Edits to a minibinder against the putative nuclease HARBI1

The starting design was a 72-residue minibinder built from beta strands. Its target was the putative nuclease HARBI1 isoform X1 from Mollusca, of which the sequence here may be one domain. All structures and binding effects below were predicted, and none was measured.

Target: MKTKFYRIANFPNVIGCIDGVLIGIQTPYQDEASYVSRKGFHALNVQAIADAEMKFINVVIRWPGSTHDSFILTNSNISNELEQRNNGWLLGDSGYALKNWLMTPFMHPVNVQQQRYNSAHARTRNIVERSFGVLKSRFRCLDRSGGHLSYQPKKAVHIIGACFSLHNFATEKKMPVPNHDDDDNHDDENNVAMQQPAGRAQEIRNHIASRF

Starting design: LRRRRFRVELKLTDPDGNVYITILNGFEIISDEDDDDPDSVVNGILFIVDGNTVTFTFEWAGFTVDARLTRV

Folding the sequences together gives this model.
Amino acid sequence: MKTKFYRIANFPNVIGCIDGVLIGIQTPYQDEASYVSRKGFHALNVQAIADAEMKFINVVIRWPGSTHDSFILTNSNISNELEQRNNGWLLGDSGYALKNWLMTPFMHPVNVQQQRYNSAHARTRNIVERSFGVLKSRFRCLDRSGGHLSYQPKKAVHIIGACFSLHNFATEKKMPVPNHDDDDNHDDENNVAMQQPAGRAQEIRNHIASRF
Amino acid sequence: LRRRRFRVELKLTDPDGNVYITILNGFEIISDEDDDDPDSVVNGILFIVDGNTVTFTFEWAGFTVDARLTRV
């Protein structure tokens, strides 16, 4: 997997790309306000990790649409597993905290090497955005242009889980992707309370950048 | 905290009767606790709840899909 990611933009030791996706749902009967996403519709915020073949290798389907991406990661089993087995890193956008196992862009690149790092990071991380685009092309009920899932949160999680699994099956079988209008997202806020990363995580990111 | 990992097993049957099975582990599907949800029909899909397992069947891309989500 690291070799396939490296071929995208020469970013080394990538084990996956992480992001959240908002999946619109029926107005919840309870706790409605928590489900209102920053985009103004009721949603679940679904965390996923994509591999270099555009397949999802981890999916967290629990959290209301107002939940920040960094909070979902901190409260997921995958974060505990990665803390124990630091043998490569995820790529996440600036909304995530820099970790020994999660590489984020430089907010203010100070030289050409850091600019090249940010470019390679963005080009590599595009794989997860494209994976969500393909998912939504295959399953129009997950895309806002197709409406929303007419399910309460409890049922919606099962439908979404099946869709992610079918996406991986369809991708493995190289099934044609339906015509897809472009990007439906996103920009993520980077309002995570600025936890300064441990010096080790900054050293790792600086070392990666020095190779660009 | 409840264990909230699910094994997602899909059985796909094409129009010729060929069967494909795909199994995804590592999904973290977390719902609020309630193992005793009744069977229900929502949007024409029957959801059968049996202990740790939710099953339902639907049509997709020419396949009949039998989904089985089991809490592990």

The binder's third strand paired with a target strand, with E28 and I30 making backbone hydrogen bonds to the stretch from target V59 to I61. A largely hydrophobic face of the binder, including L10, L12, F47, F56, F58 and W60, covered the target helix carrying H158, A162, L166 and F169. Binder V42 and N43 met the target loop at Y151. Each trial edited the best design so far, called the template.

Trial 1. The edits were I to E at position 30, N to L at position 43 and W to M at position 60. I30 had touched target I61 and R62, N43 target S150 and Y151, and W60 target F139, L166, A170 and M175. Predicted affinity decreased sharply. The variant could not be placed reliably, and no single edit could be blamed.

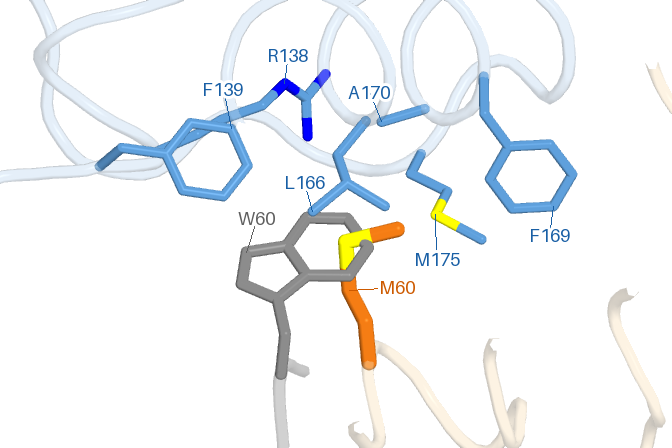
W to M at position 60 near target F139, L166 and M175, with the old side chain gray, the new one orange and target residues blue. Throughout, dashed lines are the polar contacts of just the one model drawn; only those that persist from model to model count as bonds in the text.

Trial 2. V to W at position 8 came with L to N at position 10 and V to K at position 65. V8 had grazed target G161 and S165, while L10 and V65 had both rested against target L166. By the model, this variant was far less likely to bind. No dependable pose emerged, but polar groups beside target L166, or the bulk of tryptophan, may have spoiled the fit.

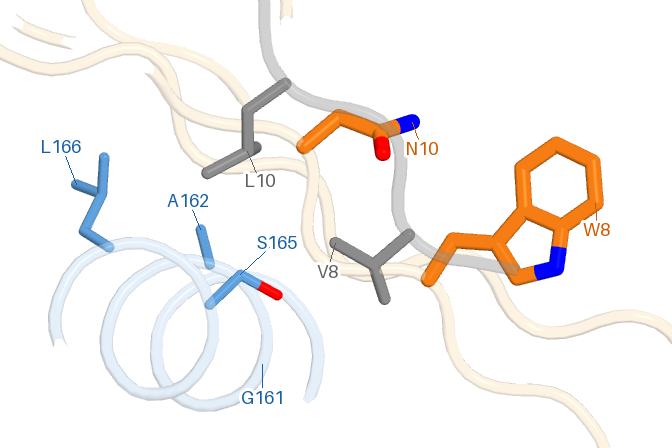
V to W at position 8 and L to N at position 10, overlaid on the template's pose near target G161, S165 and L166.

Trial 3. This trial combined S to T at position 31, V to L at position 42 and L to I at position 46. Only V42 had held a steady contact, with target Y151. Predicted affinity decreased. L42 touched target Y151 and K155, while binder S40 lost its hydrogen bond to K155. The longer side chain may have disturbed this corner, though it was not tested alone.

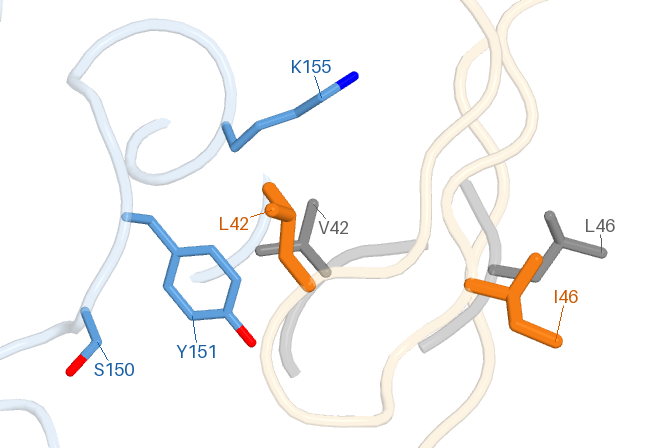
V to L at position 42 and L to I at position 46, with target S150, Y151 and K155.

Trial 4. S to T at position 31 was tried alone, at a site with no consistent target contact. Predicted affinity was about unchanged, and the template was kept. T31 only brushed target V157. The previous loss therefore probably involved position 42 or 46.

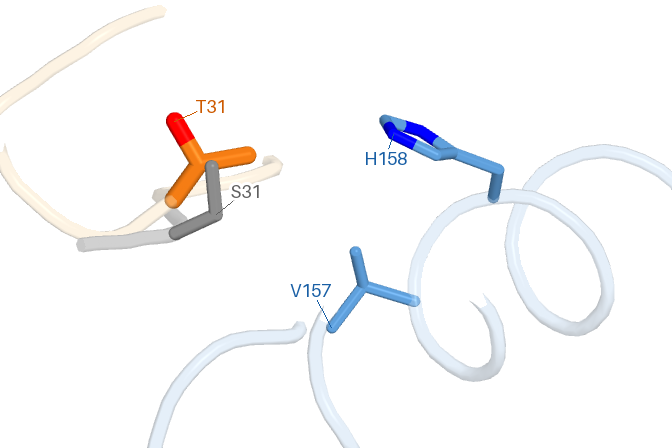
S to T at position 31, with target V157 and H158.

Trial 5. Y to F at position 20 removed the hydroxyl from a ring lying against target F169. The variant was about as likely to bind, by the model, and was not adopted. F20 kept that contact, suggesting that the hydroxyl contributed little.

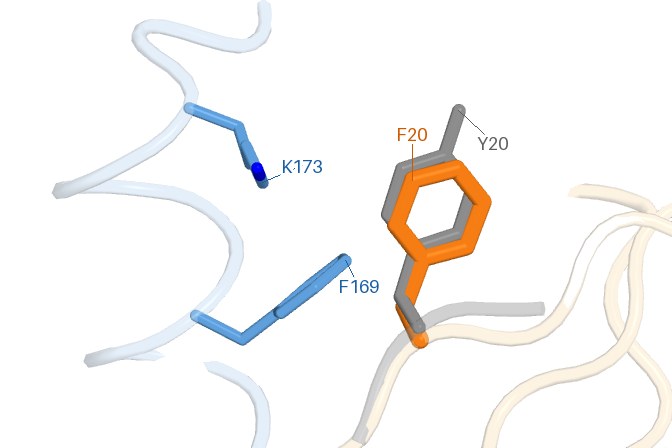
Y to F at position 20, with target F169 and K173.

Trial 6. N to V at position 43 replaced a residue that had hydrogen-bonded to the backbone of target S150 and leaned on Y151. A large decrease in predicted affinity followed. V43 touched S150 but kept neither original interaction. The amide had probably anchored the binder to this loop, as a nonpolar side chain could not.

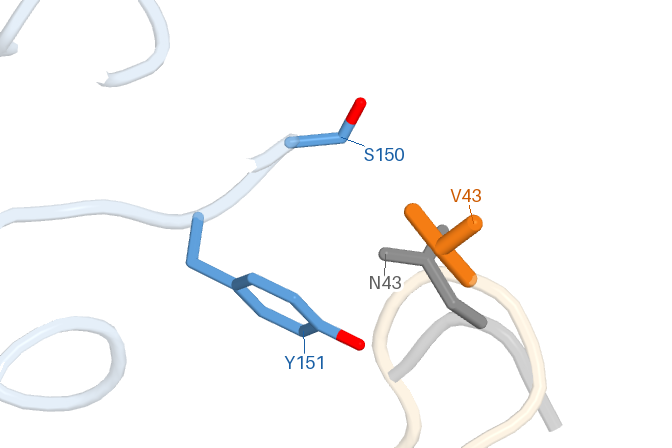
N to V at position 43, with target S150 and Y151.

Trial 7. The edit was L to F at position 69, where leucine had sat against target H158. By the model, the variant was more likely to bind, and it became the template. F69 reached target G161 as well as H158. Glycine leaves an open patch on a helix, which the larger ring plausibly covered.

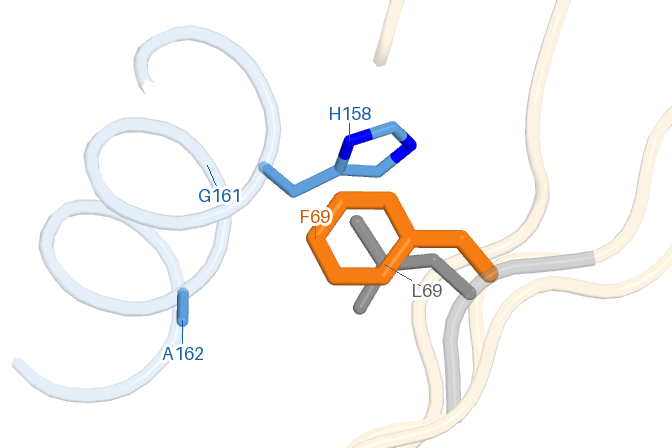
L to F at position 69, with target H158, G161 and A162.

Trial 8. S to T at position 31 was repeated on the new template, in which serine had skimmed target K154. Predicted affinity held level, and the edit was set aside. T31 made only a glancing contact with target V157, and gains and losses elsewhere may have cancelled.

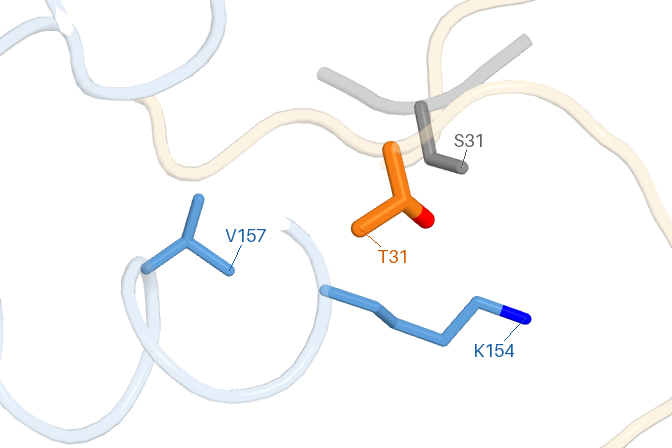
S to T at position 31, with target K154 and V157.

Trial 9. R to H at position 5 replaced an arginine that had touched target N77 and formed a salt bridge with target E81. There was little change in predicted affinity, so R5 stayed. H5 lost the bridge but hydrogen-bonded to N77, perhaps an even trade.

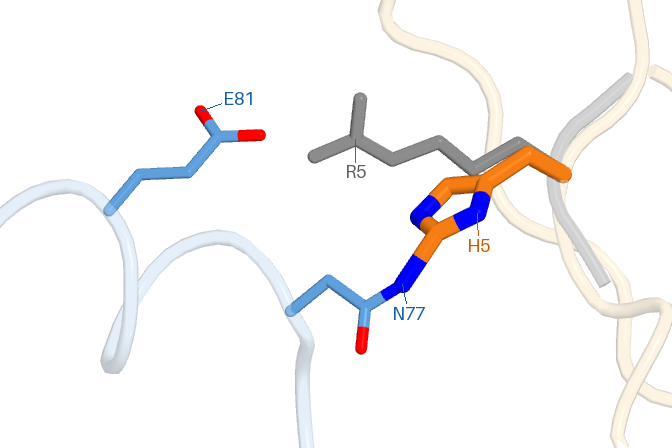
R to H at position 5, with target N77 and E81.

Trial 10. The edits were I to V at position 30, S to D at position 40 and V to D at position 42. I30 had lain against target R62, S40 had grazed target K155, and V42 had contacted target Y151 and K155. The model made this variant less likely to bind. V30 kept its contact and D42 formed a salt bridge with K155, but binder F47 lost target Y151. The cost of burying charge may have outweighed the bridge.

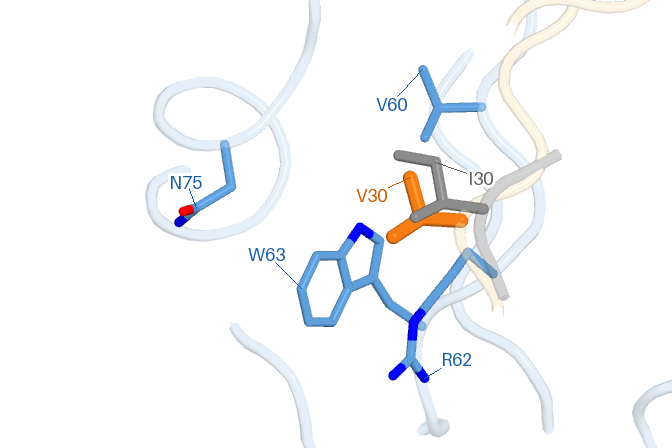
I to V at position 30, with target V60, R62 and W63.

Trial 11. L to V at position 10 shortened a side chain that had touched target S165 and L166. Predicted affinity stayed about the same, and leucine was retained. V10 gave up S165 but still met L166, so a smaller hydrophobic residue seemed sufficient.

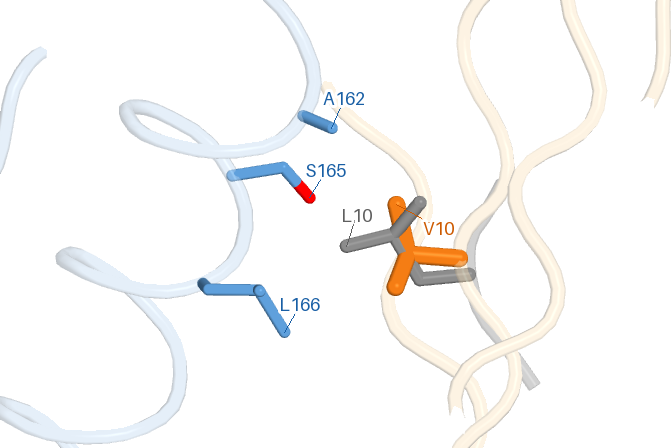
L to V at position 10, with target A162, S165 and L166.

Trial 12. I to V at position 30, beside target R62, was tested alone. By the model, binding was about equally likely, and the template stood. V30 still rested on R62. This pointed to one or both aspartates as the cause of the loss in trial 10.

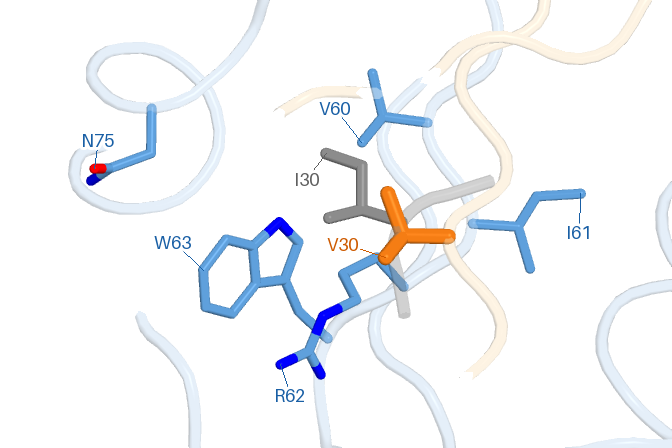
I to V at position 30, with target V60, I61, R62 and W63.

Trial 13. S to T at position 31 was joined by V to T at position 42 and R to E at position 71. S31 had brushed target K154, V42 had met target Y151 and K155, and R71 had lacked a steady partner. Predicted affinity increased, and all three edits entered the template. T31 grazed target R62, T42 kept Y151, and E71 made no lasting contact. Elsewhere, binder R3 and E28 gained hydrogen bonds to target N75 and N58, respectively. The edited residues' own contacts did not explain the gain.

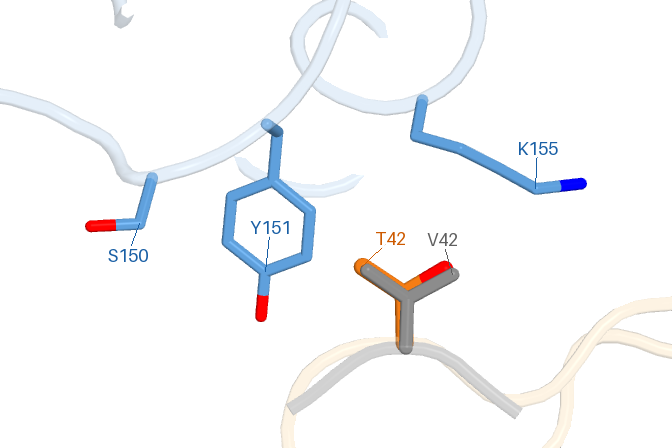
V to T at position 42, with target S150, Y151 and K155.

Trial 14. This trial made L to N at position 1, I to N at position 29 and F to T at position 69. L1 had touched target W63 and N75, I29 target R62 and V157, and F69 target H158 and G161. The variant was much less likely to bind, by the model. N1 lost its contacts, N29 lost V157, and T69 hydrogen-bonded to H158 but no longer reached G161. The combined loss of hydrophobic packing was a likely cause.

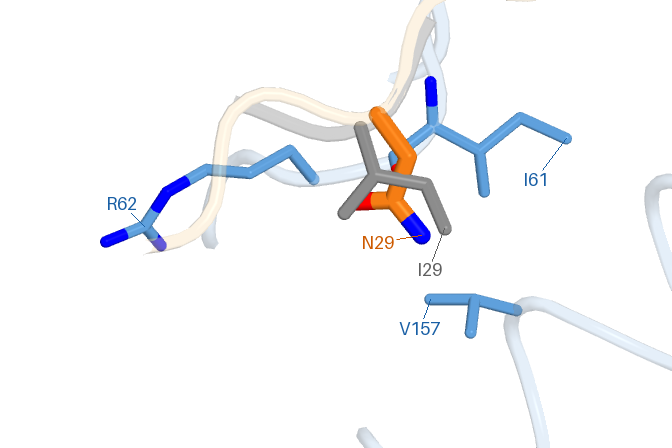
I to N at position 29, with target I61, R62 and V157.

Trial 15. L to F at position 12 enlarged a residue lying against target L166 and F169. Predicted affinity decreased steeply. F12 kept both partners, so its contacts offered no clear explanation. Binder L1 and E28 lost interactions elsewhere, hinting that the ring had shifted how the binder sat.

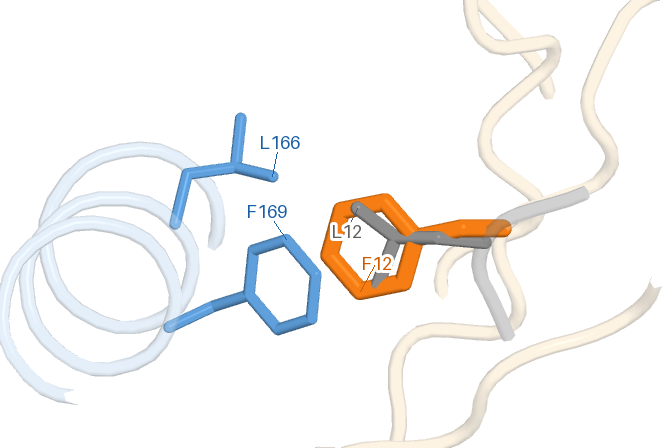
L to F at position 12, with target L166 and F169.

Trial 16. The edits were L to M at position 24, N to D at position 43 and F to Y at position 47. L24 had touched target I57, N43 target S150 and Y151, and F47 target Y151, K155 and I159. Binding became less likely, by the model. M24 moved to target F56, V59 and S165, D43 lost hold of the loop, and Y47 exchanged target Y151 for H158. A weaker grip on the loop would fit trial 6, although no edit was isolated here.

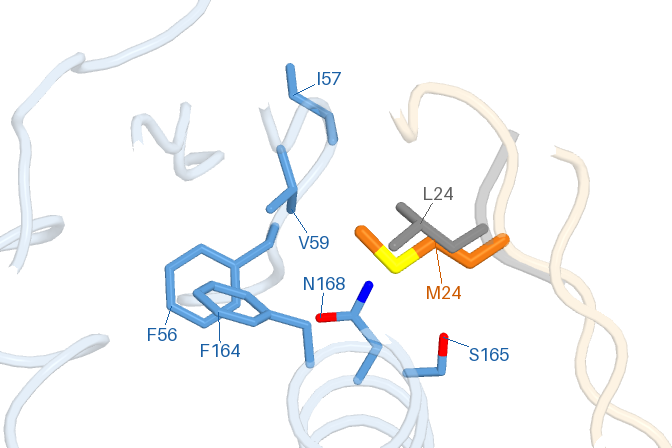
L to M at position 24, with target F56, I57, V59 and S165.

Trial 17. T to S at position 31 restored the starting residue where threonine had lightly touched target R62. Predicted affinity scarcely moved, and T31 was kept. S31 lay more fully against R62. The gain in trial 13 thus probably came from T42, E71 or both.

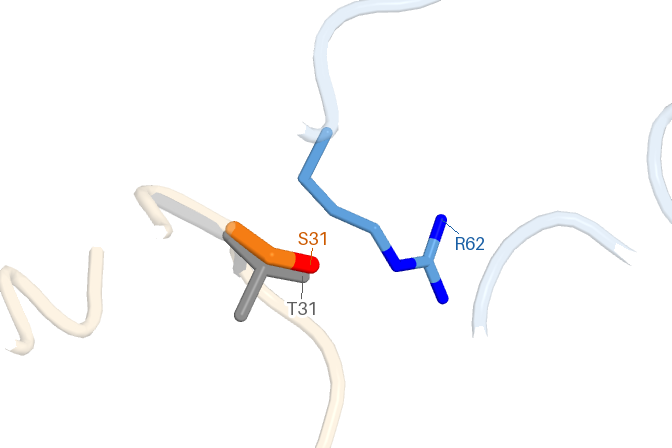
T to S at position 31, with target R62.

Trial 18. L to E at position 10 replaced the leucine resting on target S165 and L166. The decrease in predicted affinity was large. E10 hydrogen-bonded to S165 and still touched L166, but the bond probably could not repay the cost of stripping water from a carboxylate. This agreed with the tolerance of valine and with the loss in the variant carrying asparagine here.

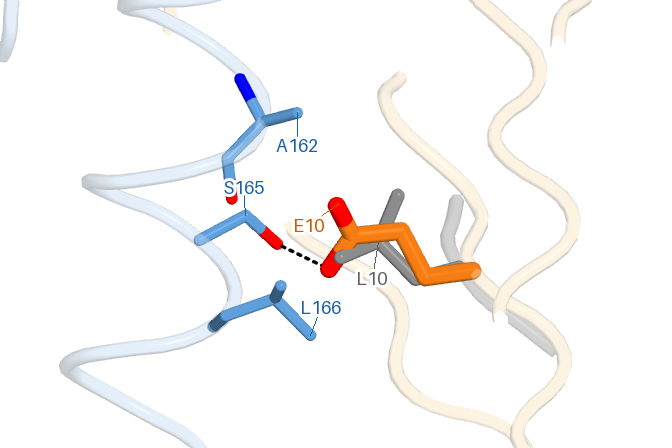
L to E at position 10, with target A162, S165 and L166.

The best design was the template from trial 13. It carried S to T at position 31, V to T at position 42, L to F at position 69 and R to E at position 71. By the model, it was far more likely to bind than the starting design, and its interface was predicted with confidence.

Final design: LRRRRFRVELKLTDPDGNVYITILNGFEIITDEDDDDPDSVTNGILFIVDGNTVTFTFEWAGFTVDARFTEV

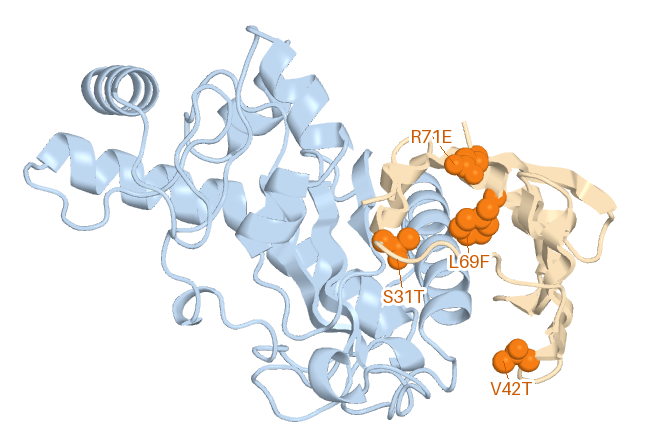
The final complex, with the target pale blue, the binder pale orange and side chains that differ from the start as orange spheres.

The predictions favored a binder that paired a strand with target V59 to I61 and laid a hydrophobic face along the target helix from V157 to F169. On the binder, they preferred phenylalanine at position 69, over target H158 and G161, along with leucine or valine at position 10 and leucine rather than phenylalanine at position 12. At the target's S150 and Y151 loop, they favored asparagine at binder position 43 and, less certainly, a small branched residue such as threonine at position 42. Binder I29, F47, W60 and V65 also lined the interface, but were changed only in groups. The modest edits tried alone at positions 5, 20, 30 and 31 mattered little. The predictions argued against polar or charged residues on the hydrophobic face, extra bulk at position 12, loss of the amide at position 43 and the pair of aspartates at positions 40 and 42, even where an edit added a hydrogen bond or salt bridge.